# A nanobody against a Runella PqqD family protein

The starting design is a 126-residue nanobody (VHH) that meets its target, a PqqD family protein from Runella, through its CDR2 loop and the adjoining framework.

Target sequence: MDISPTQKFKLSSNQVSSSLDNETIILNHDAGVYYGLDEVGTLVWEQLQQNPATVEELTKVIVEEFDIDESTCENDIKALLKELMDEKLVEPVY

Starting design: EVQLLESGGGLVQAGDSLRLSCAASGRTSDIKITGWFRQAPGKEREFVAAIYLITGLTYYADSVKGRFTISRDNAKNTVYLQMNSLKPEDTAIYYCAAQLLTDLGSPVYESAYAYWGQGTQVTVSS

Numbering is sequential along each chain, with no antibody scheme applied. The backbones of binder T58 and Y60 hydrogen-bond to a target strand at G36 and Y34, and binder K65 also engages Y34. Binder Y52, T55, L57 and Y59 lie along a target helix bearing A79, L80, E83, L84 and E87.

All structures here are computed, and every effect on binding comes from calculation rather than experiment. Each variant makes one binder substitution in the reference, the best design so far.

## CDR2 along the helix and strand

What does L57->S do?

Result: It ranks worse than the starting design. Leucine rests against target Y35, E83 and L84, whereas the serine variant cannot be placed reliably. A small polar side chain probably leaves this largely nonpolar patch unfilled.

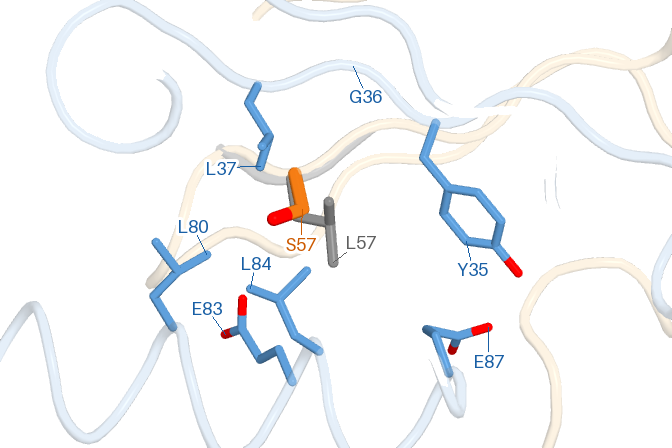
L57->S overlaid on the reference pose, with the old side chain gray, the new one orange and target residues, including Y35, E83 and L84, blue. Each close-up shows one of several predicted models, with close polar atoms joined by dashes; a bond that most other predictions lack is treated as absent in the text.

How does T58->D fare?

Result: The variant comes out behind. T58 hydrogen-bonds to the backbone of target G36, and with aspartate the binding geometry is uncertain. Aspartate generally suits strands less well than threonine, which may unsettle the pairing.

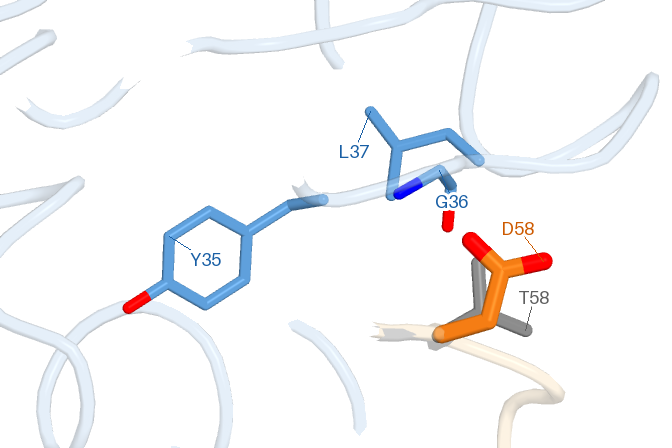
T58->D overlaid on the reference pose, beside target Y35, G36 and L37.

What about L57->I, which exchanges one isomer for another?

Result: It ranks worse. No dependable model shows isoleucine taking over leucine's contacts with target Y35, E83 and L84. Both are nonpolar but they branch differently, suggesting that shape matters here.

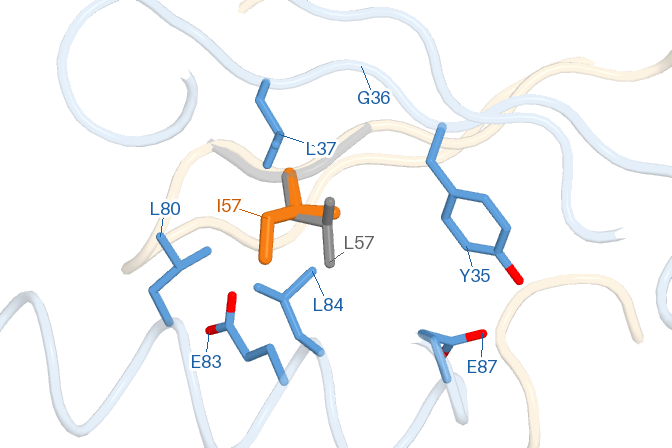
L57->I overlaid on the reference pose, near target Y35, E83 and L84.

Where does Y52->L land?

Result: Behind the reference. Tyrosine leans on target E83 and hydrogen-bonds to E87. Leucine's side chain cannot form hydrogen bonds and may be a poor neighbour for these acids, though its placement is unresolved.

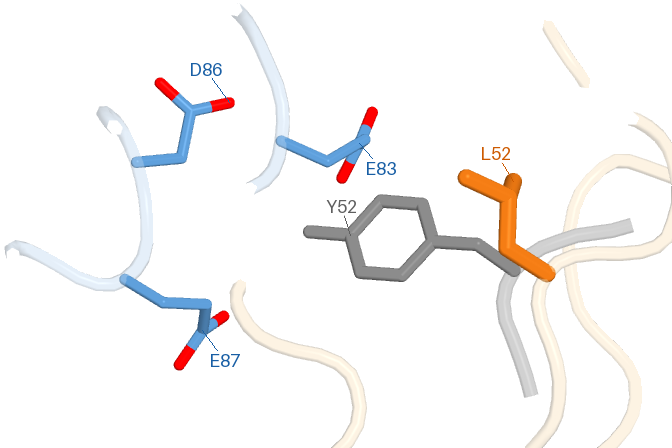
Y52->L beside target E83, D86 and E87.

What happens with G56->R?

Result: It ranks better and becomes the reference. Glycine only grazes target G36, while arginine forms a salt bridge with target D38. The charge pairing probably accounts for the gain, even though binder L57 loses its contact with target Y35.

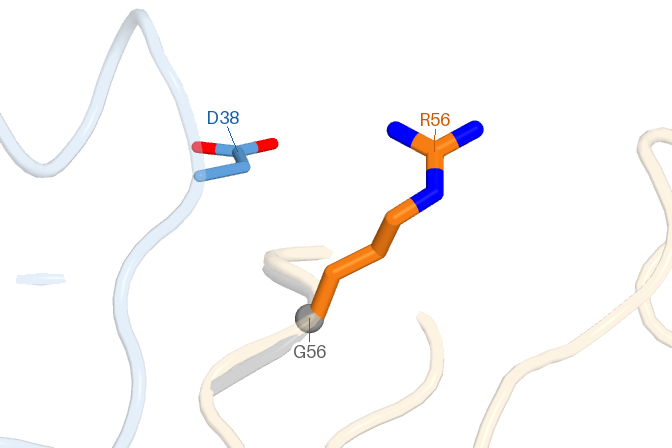
G56->R beside target D38.

How does T55->K compare, with R56 now in place?

Result: The prediction puts it behind. Threonine nestles against target A79, L80 and E83 and hydrogen-bonds to E83. The lysine variant has no clear placement; despite the nearby acid, its long chain may not fit where threonine does.

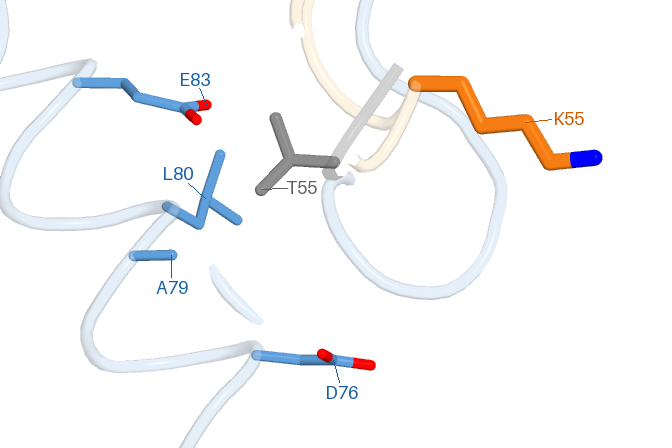
T55->K near target D76, A79, L80 and E83.

## CDR3 and the CDR2 contact at position 57

What is the effect of P107->H in CDR3?

Result: It ranks far worse. Proline makes only glancing contact with target E87, and the variant's docking is uncertain. So slight a contact does not explain the drop; proline's rigidity may help shape the loop.

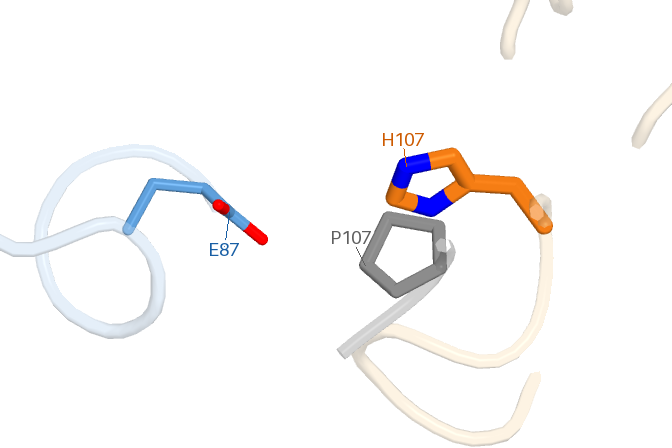
P107->H beside target E87.

How does L57->M perform?

Result: It comes out behind the reference. Leucine now sits against target E83 and L84, and methionine yields no trustworthy arrangement. Its flexible, unbranched chain may fill the space less snugly.

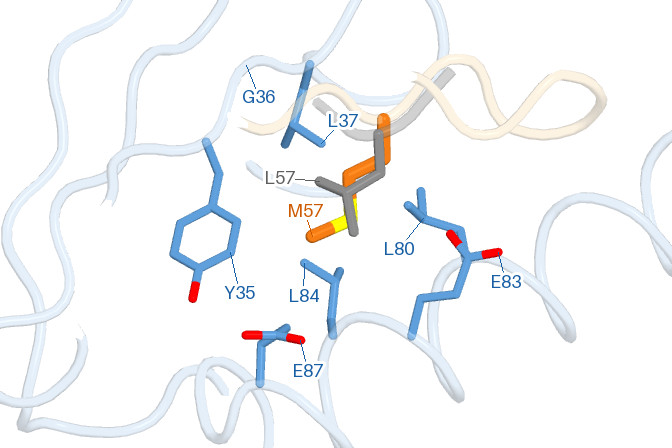
L57->M near target Y35, L80, E83 and L84.

What follows from Y109->P?

Result: A worse ranking. Y109 has no consistent contact with the target, and the variant is not reliably positioned, so contacts offer no explanation. Proline might distort the CDR3 backbone.

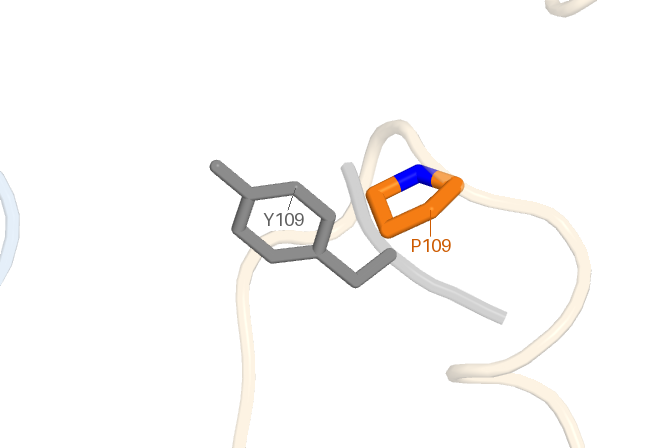
Y109->P, with no target residue near enough to be drawn.

What does the larger side chain of L57->W bring?

Result: The variant falls far behind in the prediction. Leucine's fit against target E83 and L84 gives way to an ill-defined complex. Tryptophan is probably too bulky for the space between helix and strand.

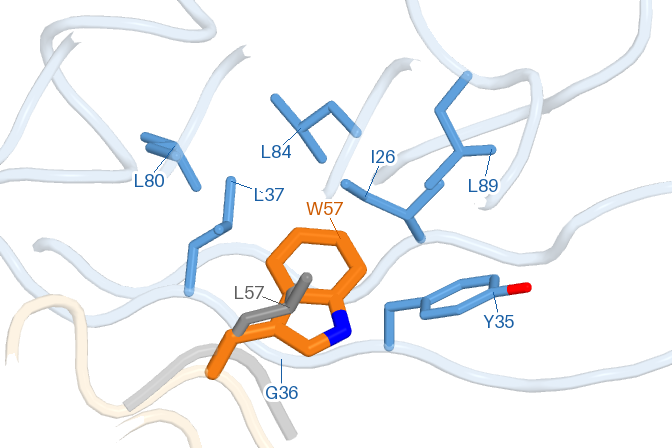
L57->W among target I26, Y35, L37, L80, L84 and L89.

Where does V108->P rank?

Result: Worse than the reference. Valine just brushes target V33, and the proline variant's position is unclear. That contact explains little, but proline's backbone constraints may not suit this spot.

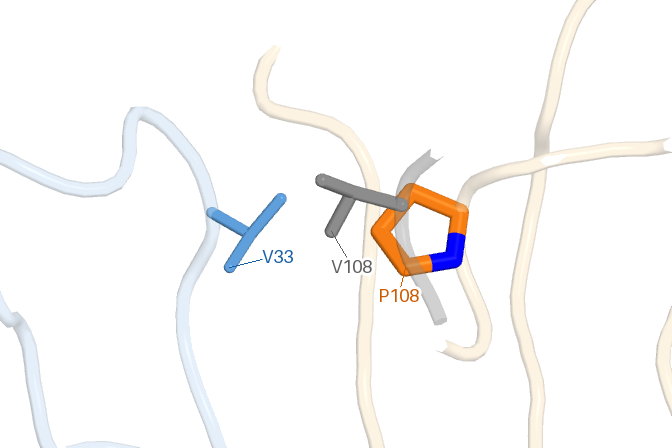
V108->P beside target V33.

How does L57->H turn out?

Result: It ranks far worse. Where leucine meets target E83 and L84, no convincing fit emerges for histidine. Burying a polar ring beside nonpolar L84 is probably costly, and its flat shape differs from leucine's.

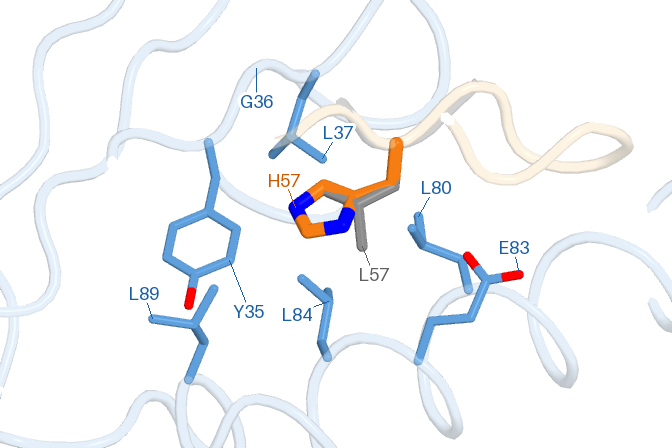
L57->H overlaid on the reference pose, near target L37, L80, E83 and L84.

What does a positive charge do in P107->R?

Result: The variant comes out behind. Proline lies at the fringe of target E87, but no reliable model shows arginine pairing with that acid. As with histidine, the cost may lie in losing proline's hold on the loop shape.

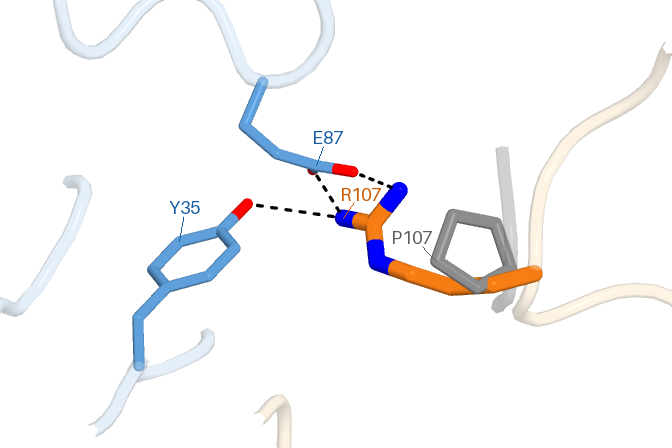
P107->R near target Y35 and E87.

And V108->F?

Result: It ranks worse. Valine's contact with target V33 is faint, and the larger ring leaves the docking in doubt. With proline also behind, valine may simply suit the local structure, though the contacts do not show why.

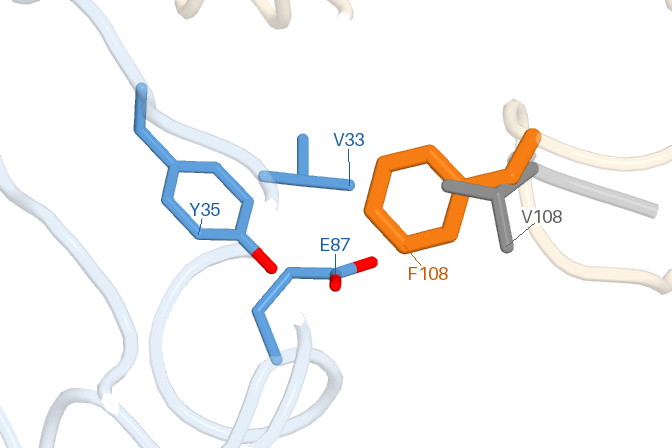
V108->F near target V33, Y35 and E87.

## CDR2 beside the helix acids

What does removing a hydroxyl with Y52->F do?

Result: It puts the variant behind. In this reference Y52 rests on target E83 without its earlier hydrogen bond to E87, so losing that bond is not the explanation. The variant's geometry is unsettled, but as with leucine, a nonpolar side chain may suit the acidic surroundings poorly.

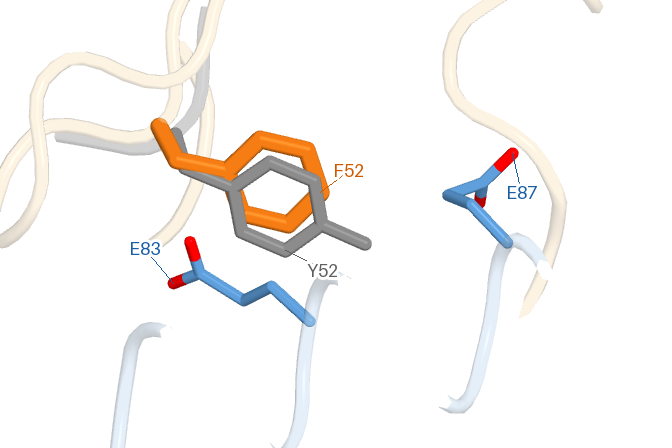
Y52->F beside target E83 and E87.

How does I54->R fare?

Result: It comes out ahead, and R54 joins R56 in the reference. Isoleucine hardly reaches target D76, whereas arginine forms a salt bridge with it and lies against target N75. Length and positive charge appear to turn a marginal contact into a useful one.

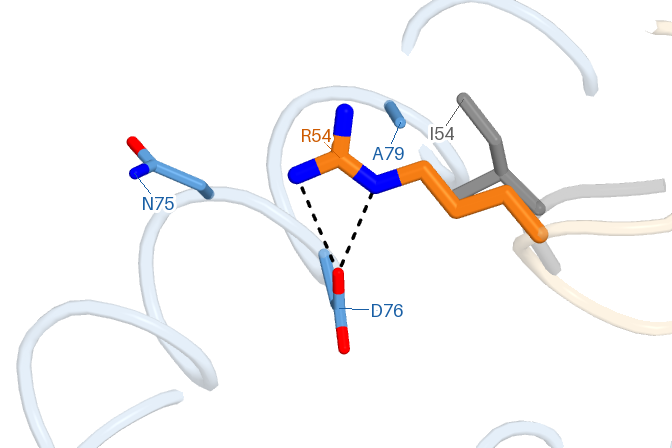
I54->R near target N75, D76 and A79.

What happens with Y52->S?

Result: It ranks far better and is kept. Tyrosine rests against target E83, while serine hydrogen-bonds to it. Elsewhere, binder L57 trades its contact with target E83 for one with L37, binder D62 gains a backbone hydrogen bond with target G32, and binder K65 regains its hydrogen bond to target Y34. Binder Y59 loses its hydrogen bond to target E87. Unlike leucine or phenylalanine, serine is both small and polar, which may satisfy the acid while letting the binder settle along the strand.

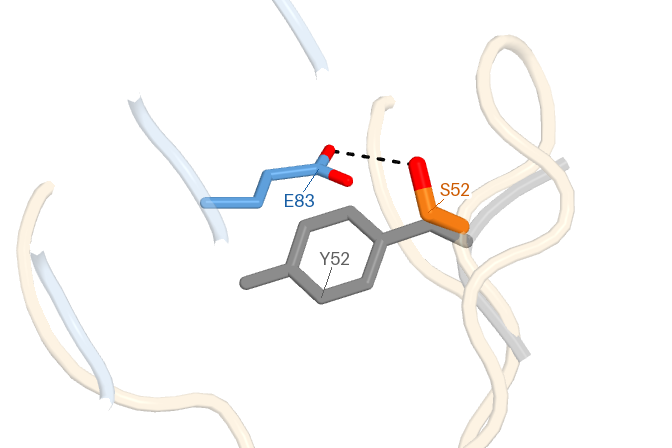
Y52->S beside target E83.

## The interface as a whole

The best design combines Y52->S, I54->R and G56->R. It ranks far better than the start, and its interface is predicted with confidence.

Final design: EVQLLESGGGLVQAGDSLRLSCAASGRTSDIKITGWFRQAPGKEREFVAAISLRTRLTYYADSVKGRFTISRDNAKNTVYLQMNSLKPEDTAIYYCAAQLLTDLGSPVYESAYAYWGQGTQVTVSS

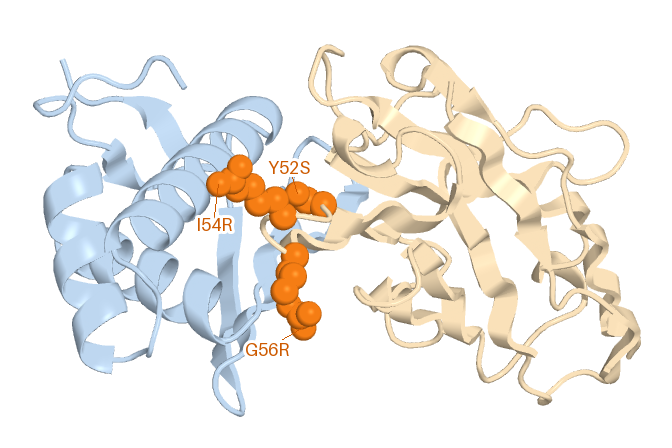
The final complex, with the target pale blue, the binder pale orange and the side chains from Y52->S, I54->R and G56->R as orange spheres.

The predictions favor a binder that pairs with the target's strand and covers the neighbouring helix. Binder T58, Y60 and D62 make backbone hydrogen bonds with target G36, Y34 and G32, respectively. Binder K65 adds contact with target Y34, and binder Y59 lies against target Y35 and E87. Position 57 prefers leucine, seated among target L37, L80 and L84, over every replacement tried, and a compact threonine at 55 fits against the helix.

Around this core, the predictions favor well-placed partners for the target's acids: arginines at binder positions 54 and 56 for D76 and D38, and a small hydroxyl side chain at 52 for E83. In CDR3, S106 hydrogen-bonds to target E87 and V108 contacts target V33.

They disfavor leucine or phenylalanine at binder position 52, aspartate at 58, and all the substitutions tried at 107 to 109. Positive charge near an acid is not enough by itself, since lysine at 55 and arginine at 107 both rank worse. It helps at CDR2 positions that make little contact beforehand and have an acid within reach.